Researcher: A tryptophan juts from a helix of our target, a Paenibacillus RNA polymerase sigma subunit, amid basic and hydrophobic side chains.

The target sequence: MRLTMERYGGLILRTAFLLLRDRHWAEDVSQEVFIRAFRSIDQLHNRAALRPWLTRITVNECRQRMRKAAWKRLVFGEQAMPELPSTLPGPEASATELTLAADIQSLPYKYREVVVLHYYHDLSIEAICGQLREKPGTIKSRLARARAMLKHKLDGEE

The starting 65-residue minibinder: MSEESKELINLIEEAVMYIVDKVVESAVKQAKTKSKKEVIEEAEKLLKEKSEVLIKRLKELAEEA

The two are predicted to dock like this:
Amino acid sequence: MRLTMERYGGLILRTAFLLLRDRHWAEDVSQEVFIRAFRSIDQLHNRAALRPWLTRITVNECRQRMRKAAWKRLVFGEQAMPELPSTLPGPEASATELTLAADIQSLPYKYREVVVLHYYHDLSIEAICGQLREKPGTIKSRLARARAMLKHKLDGEE
Amino acid sequence: MSEESKELINLIEEAVMYIVDKVVESAVKQAKTKSKKEVIEEAEKLLKEKSEVLIKRLKELAEEA
Repeated sequence: MRLTMERYGGLILRTAFLLLRDRHWAEDVSQEVFIRAFRSIDQLHNRAALRPWLTRITVNECRQRMRKAAWKRLVFGEQAMPELPSTLPGPEASATELTLAADIQSLPYKYREVVVLHYYHDLSIEAICGQLREKPGTIKSRLARARAMLKHKLDGEE
Repeated sequence: MSEESKELINLIEEAVMYIVDKVVESAVKQAKTKSKKEVIEEAEKLLKEKSEVLIKRLKELAEEA
């Protein structure tokens, strides 16, 4: 288990950071994902499914935090996420990755999910549907909209 | 539909899903030690409480618009 988490810990943290925009929240999610994976690893029937399984736990934890934030905004008034000063990047980020991360984080949350899963995790539309429990048409539409918002970065044109 | 309307709908959707998450979490926890009837009763109570809070806040927002 520990070696597996060392191997995938960077991926988990980076995924959470791209989704939540808050480094502290991303670190908390990473720790929670690690704890839940440790408790539930015996439920994993196929070790080759480890990466998709960890990804699903990560996305679910991020969703719960975003939903809690939405609840707080509606029930208690608007509450901005803590502004991150100059510490936006996750571990091992290059200058190009910092720019792309900022662009992805500018998207509304549900677009961030599909972009991260498709482009950073190399998931097909069908795999994303399974991960997010959404219809293929919804995923295709969200990717198309996200690409339009990120045109210069996703096309690789600079 | 305007981008502001899409954002509001999304915010409402996520807040409703928060209620679902909390009710399910409570039910799973309670099922470990309580009867099926007790689990259902607590789920109903929690769902009512959170929904009433959200409805009240949505009504206030509608009046502000």

How do they meet?

Modeller: Every structure and binding effect here is a computed prediction, not an experimental finding. That tryptophan, target Trp71, touches binder Ala15, Tyr18 and Ile19 on the first helix, and Lys50, Val53 and Leu54 on the second. Binder Glu14 and Asp21 form salt bridges with target Arg67.

Researcher: Does binding survive I12K/E14I intact?

Modeller: No, it is predicted to weaken sharply, with no reliable placement of the binder. Ile14 cannot keep the salt bridge to target Arg67, and Lys12 puts a charge where isoleucine grazed target Leu74. Either could contribute.

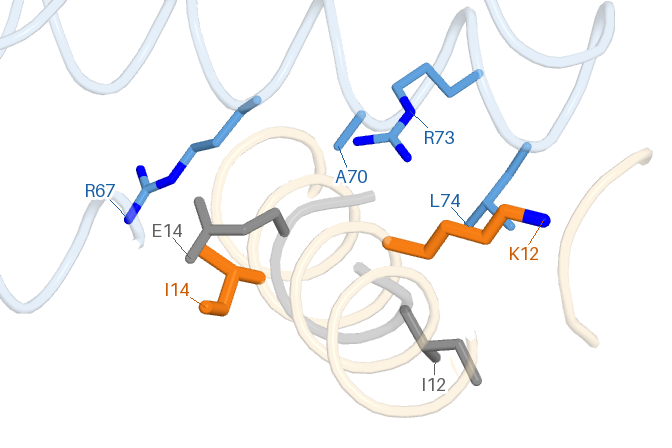
I12K/E14I laid onto the earlier pose near target Arg67, Ala70, Arg73 and Leu74, with old side chains gray, new ones orange and target residues blue. Throughout, dashed lines are the polar contacts of just the one model drawn; a bond that most other predictions lack is treated as absent in the text.

Researcher: Estimate whether K6E/Y18M/R57K improves, impairs or maintains binding.

Modeller: It likely impairs it severely, and no trustworthy complex emerges. In the starting design, Tyr18 lies against target Arg67, Lys68 and Trp71, and binder Arg57 hydrogen-bonds to the backbone of target Leu74. Losing both ring and guanidinium may be costly, though K6E could also matter.

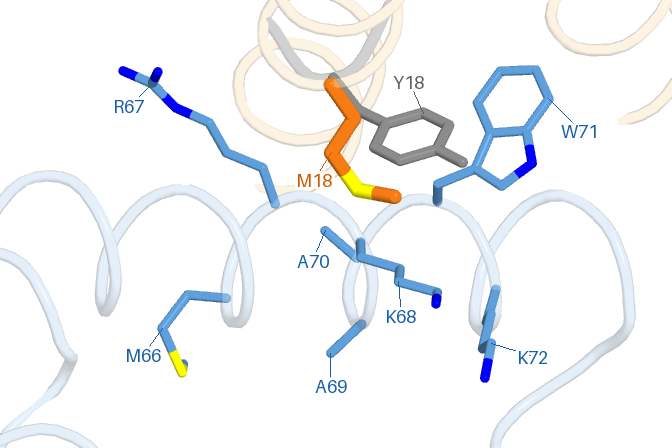
Y18M laid onto the earlier pose, beside target Arg67, Lys68 and Trp71.

Researcher: Might the E44I mutant bind more poorly?

Modeller: No, predicted binding is similar. Neither side chain at this second-helix position makes lasting contact with the target. The starting design remains the incumbent, our best so far.

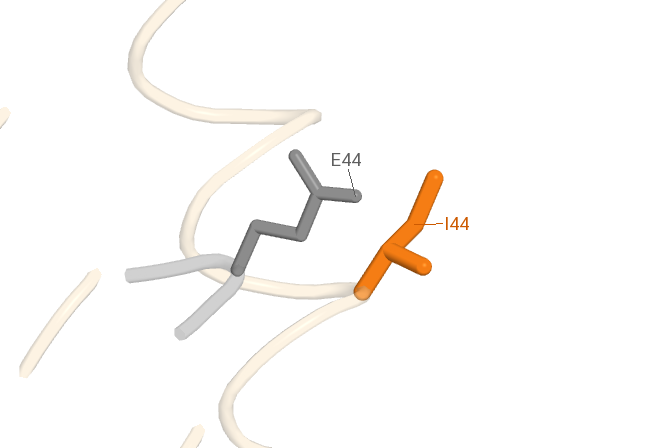
E44I, with no target residue near enough to draw.

Researcher: Does binding come through K6R/D21N intact?

Modeller: No, it is predicted to fall steeply, leaving the pose uncertain. Binder Lys6 has no steady partner, whereas Asp21 pairs with target Arg67. Neutralizing that acid is a plausible cause, but this mutant doesn't isolate it.

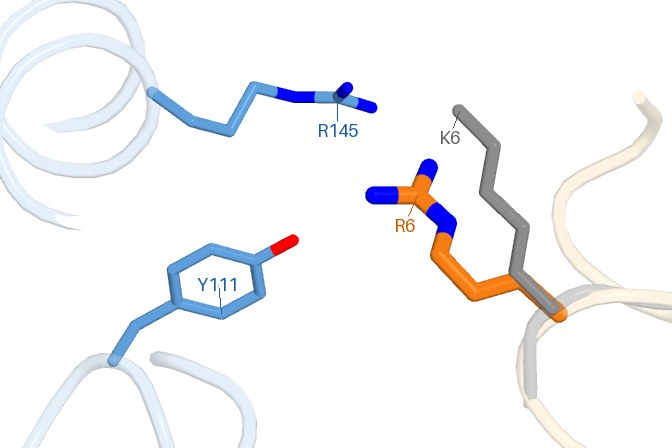
K6R laid onto the earlier pose, near target Tyr111 and Arg145.

Researcher: What is your estimate for N10F/E14Y/Y18M?

Modeller: Binding is likely much impaired, and the binder finds no dependable position. It gives up an acid facing target Arg67 and the ring against target Trp71, while adding bulk at positions 10 and 14. I can't separate those effects.

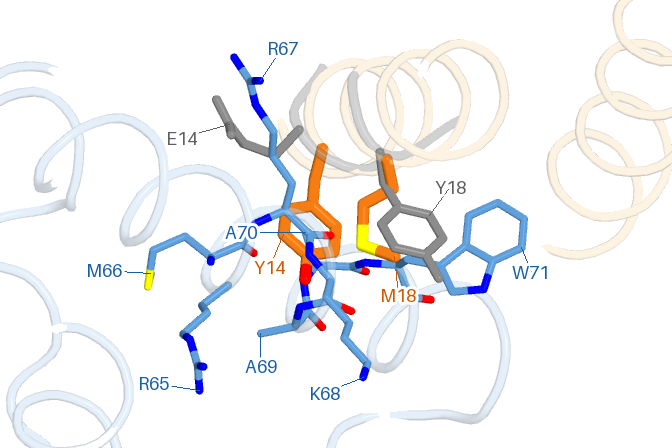
E14Y/Y18M laid onto the earlier pose, along target Arg65 through Trp71.

Researcher: Should we expect poorer binding from E14Q/M17W/K50Y?

Modeller: No, it is predicted to bind better and becomes the incumbent. Binder Gln14 loses the salt bridge but touches target Arg67 and Ala70. Binder Trp17 lies against target Arg67, and binder Tyr50 against target Trp71, as their predecessors did. Broad rings may suit those flat partners better, though the credit belongs to the set.

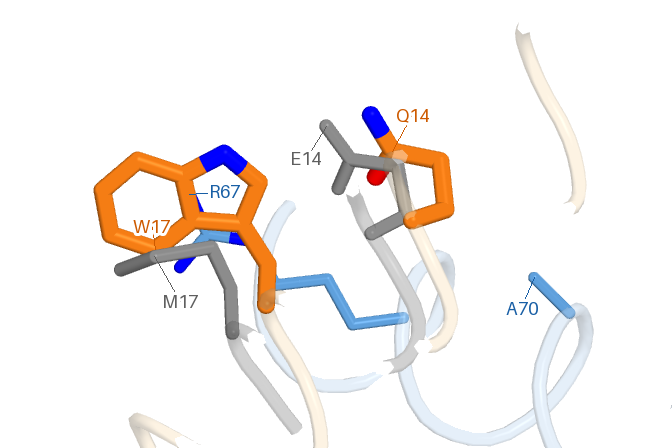
E14Q/M17W beside target Arg67 and Ala70.

Researcher: Does binding survive I19L/E25F?

Modeller: Yes, predicted binding is about the same, so the incumbent stays. Leu19 touches target Trp71 as isoleucine did, and binder position 25 stays out of contact. Binder Asn10 gains contact with target Pro108 and Tyr109 while binder Val53 leaves target Trp71, with no evident net benefit.

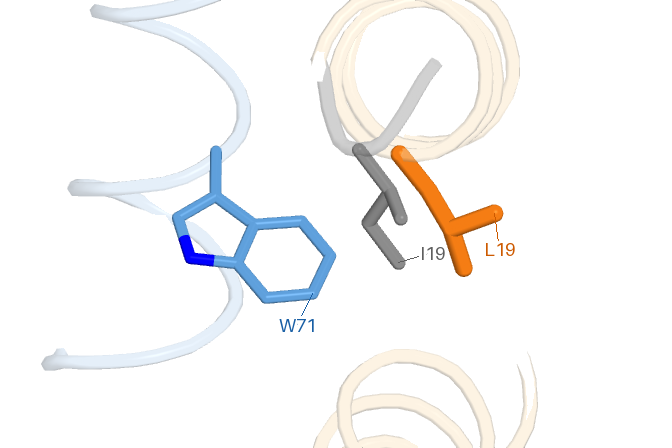
I19L beside target Trp71.

Researcher: Would K6Y improve, impair or maintain binding?

Modeller: It is predicted to improve it, and we carry it forward. Where lysine had no steady partner, Tyr6 rests against target Pro108 and Met149 and hydrogen-bonds to target Arg145. The ring seems to extend the interface from early in the first helix onto another patch.

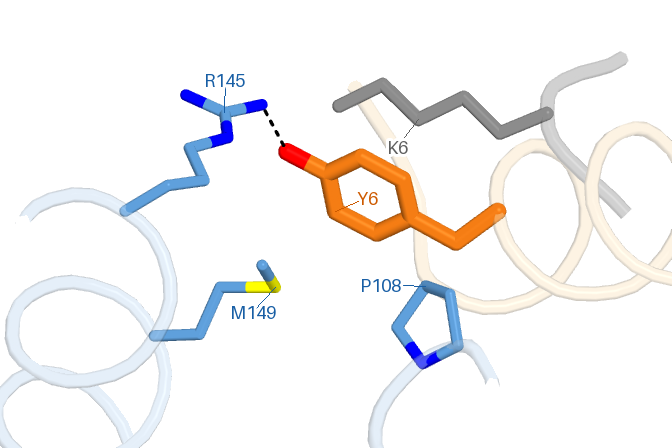
K6Y with target Pro108, Arg145 and Met149.

Researcher: Might Y6E/Y18M bind more poorly?

Modeller: Yes, far poorer binding is expected. Glu6 forms a salt bridge with target Arg145 but gives up target Pro108 and Met149. Binder Met18 keeps tyrosine's neighbours without its flat face. The new charge pair apparently cannot compensate for the lost rings.

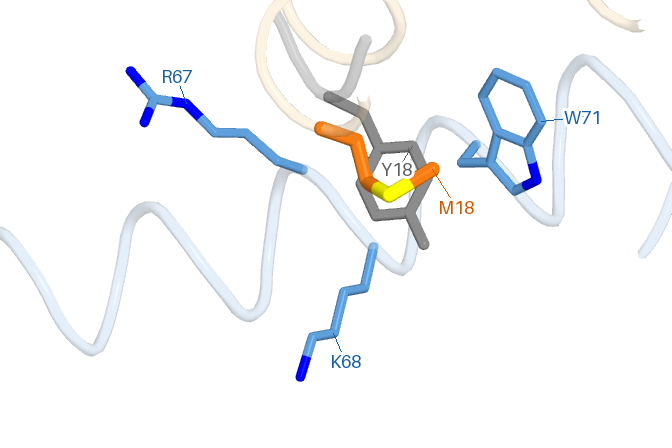
Y18M against target Arg67, Lys68 and Trp71.

Researcher: Is binding intact after I19Y/L54M?

Modeller: No, it is predicted to weaken. Both new side chains still touch target Trp71, and binder Met54 keeps target Leu74. Binder Arg57 loses a hydrogen bond to the backbone of target Val75, but the contacts don't clearly explain the decline.

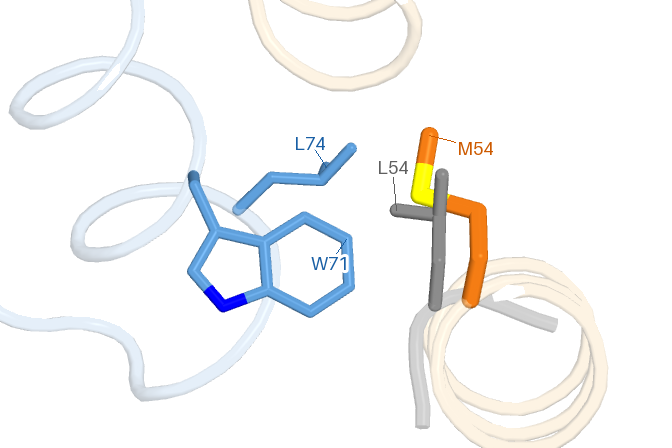
L54M beside target Trp71 and Leu74.

Researcher: Estimate the effect of N10D/Y18F.

Modeller: Predicted binding improves, making this the incumbent. Asp10 keeps asparagine's contact with target Pro108 and its hydrogen bond to the backbone of target Tyr109, and now also nestles against that tyrosine. A carboxylate may accept that bond more strongly. Binder Phe18 keeps all the old ring's partners, so the hydroxyl looks dispensable. Either mutation could supply the gain. The bond to target Val75 disappears here too, so it seems inessential.

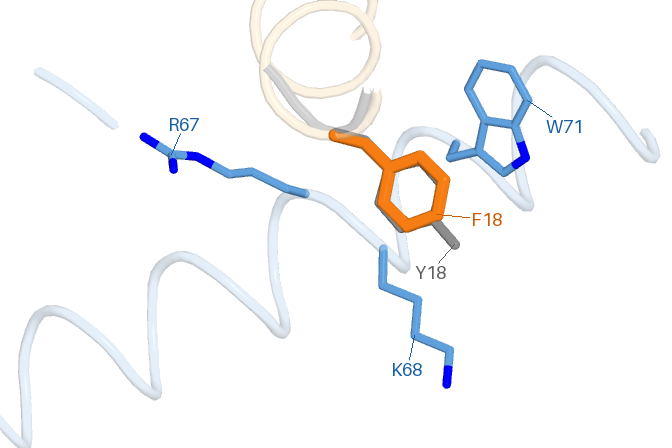
Y18F against target Arg67, Lys68 and Trp71.

Researcher: Might D21N alone bind more poorly?

Modeller: Yes, poorer binding is expected. Asp21's salt bridge with target Arg67 gives way to an amide that only brushes target Gln64 and Arg67. The two side chains are similar in size, which points to the charge.

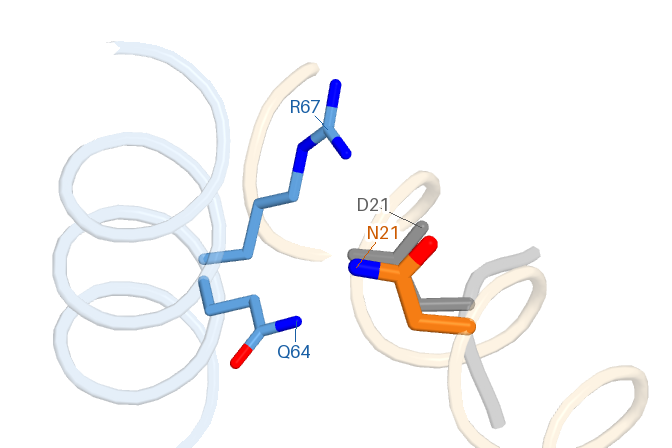
D21N near target Gln64 and Arg67.

Researcher: Does binding withstand Y6K/Q14E/W17E?

Modeller: No, a large loss is predicted. Lys6 abandons target Met149 and sits near the like charge of target Arg145. Binder Glu14 touches target Ala70, where the incumbent's glutamine reaches target Tyr109, and binder Asp10 loses its hydrogen bond. Binder Glu17 gains a salt bridge to target Arg67, seemingly too little in return.

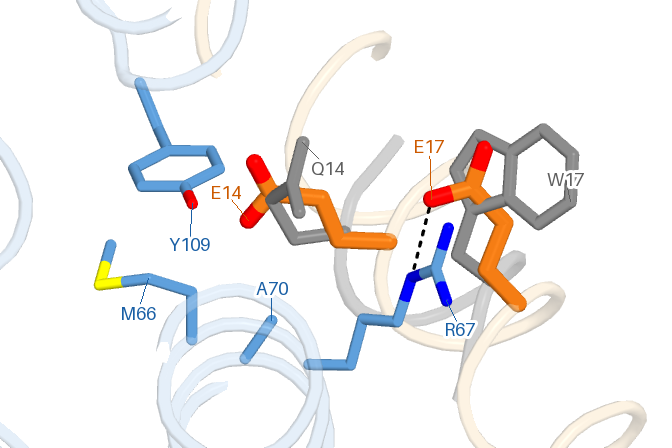
Q14E/W17E with target Met66, Arg67, Ala70 and Tyr109.

Researcher: Does E52N improve, impair or maintain binding?

Modeller: It likely maintains it. Neither residue at this second-helix position engages the target, and the incumbent is unchanged.

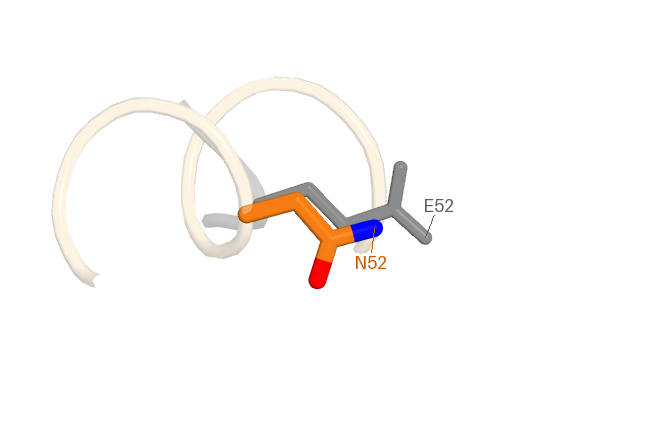
E52N, with no target residue close enough to show.

Researcher: Would you expect E13K to bind more poorly?

Modeller: Yes, much poorer binding is predicted. In the incumbent, Glu13 forms a salt bridge with target Lys110. Lysine there finds no partner and is probably repelled. Binder Tyr6 also leaves target Met149 and binder Asp10 loses its hydrogen bond, suggesting that one charge reversal loosens the whole patch.

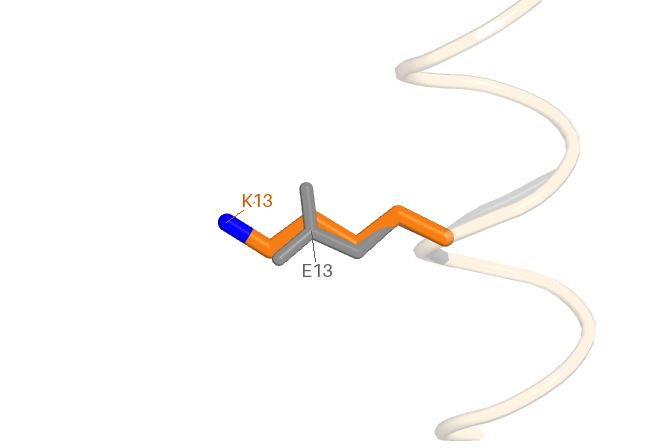
E13K with the old binder laid onto the new pose and no target residue near enough to draw.

Researcher: Does binding survive D10I/D21K/R57E intact?

Modeller: No, it is predicted to weaken greatly, with no credible docked arrangement. Isoleucine's side chain cannot hydrogen-bond to target Tyr109, binder Lys21 would face positive target Arg67, and glutamate cannot donate arginine's bond to the backbone of target Leu74. Each is a plausible liability.

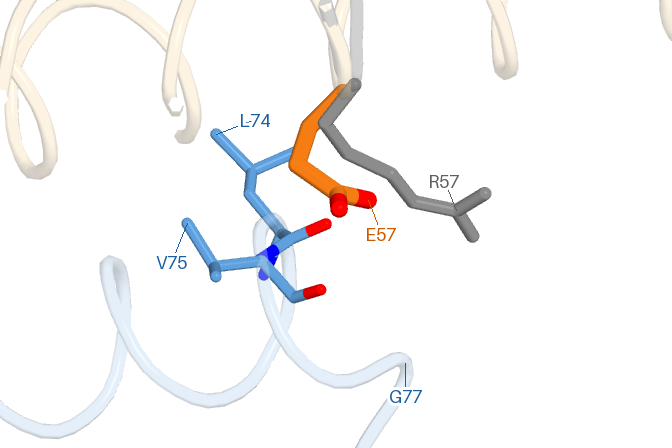
R57E laid onto the earlier pose, near target Leu74, Val75 and Gly77.

Researcher: How do you estimate Y6R/D10K/E13I affects binding?

Modeller: It likely impairs it heavily. All three positions lose their hold on the patch formed by target Pro108, Tyr109, Lys110 and Met149. Removing acids and adding bases probably suits the nearby target Lys110 and Arg145 badly.

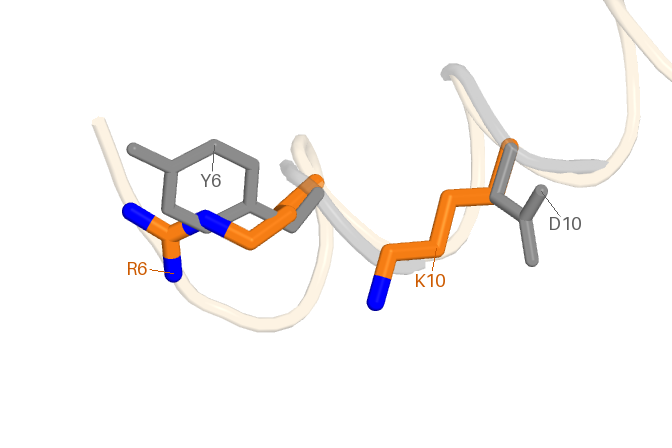
Y6R/D10K with the old binder laid onto the new pose and no target residue within drawing range.

Researcher: Might the D10W mutant bind more poorly?

Modeller: Yes, far poorer binding is expected. Trp10 touches target Met81 instead of Pro108 and Tyr109, and binder Tyr6 and Glu13 lose their packing and salt bridge, respectively. The indole may be too bulky for aspartate's place. A new salt bridge from binder Glu7 to target Arg73 doesn't make up for it.

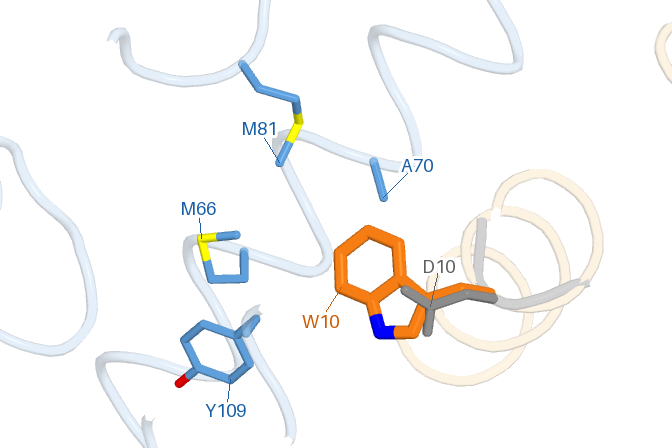
D10W with the old binder laid onto the new pose, among target Met66, Ala70, Met81 and Tyr109.

Researcher: Does binding hold up under Y6W/F18T?

Modeller: No, a steep drop is predicted, and the pose is unresolved. Threonine is small, favors helices less, and probably cannot span target Arg67, Lys68 and Trp71 as phenylalanine does. Binder Trp6 might also fit poorly against target Met149.

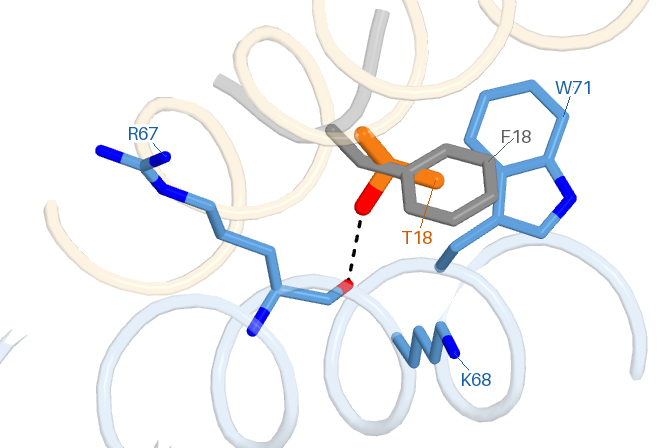
F18T with target Arg67, Lys68 and Trp71.

Researcher: Which design comes out best overall?

Modeller: The one carrying K6Y/N10D/E14Q/M17W/Y18F/K50Y. It is predicted to bind far better than the start, with a confidently modelled interface.

Its sequence: MSEESYELIDLIEQAVWFIVDKVVESAVKQAKTKSKKEVIEEAEKLLKEYSEVLIKRLKELAEEA

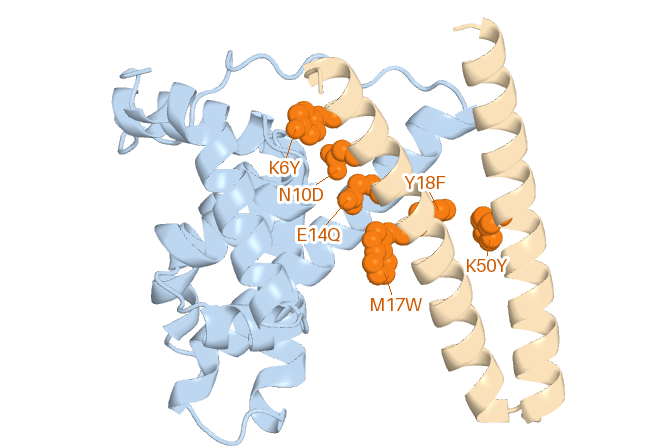
The whole final complex, target pale blue and binder pale orange, with side chains that differ from the start as orange spheres.

Researcher: What does this target want from a binder?

Modeller: The predictions favor covering two patches. Around target Trp71 and Leu74, they favor hydrophobic packing from binder Leu11, Ala15, Phe18, Ile19, Tyr50, Val53 and Leu54, with Arg57 bonding to the target backbone. Beside these, target Arg67 is matched by an acid at binder position 21 and rings at 17 and 18, though the evidence for those rings comes from combined mutations.

On the patch around target Pro108, Tyr109, Lys110 and Met149, they favor binder tyrosine at 6, a small hydrogen-bond acceptor at 10 and an acid at 13, with Gln14 alongside.

They disfavor positive charge toward that patch, bulk at binder position 10, neutralizing Asp21 and combinations that remove the ring at 18. The changes at binder positions 44 and 52 matter little, and a new salt bridge is unlikely to pay for disrupting established contacts.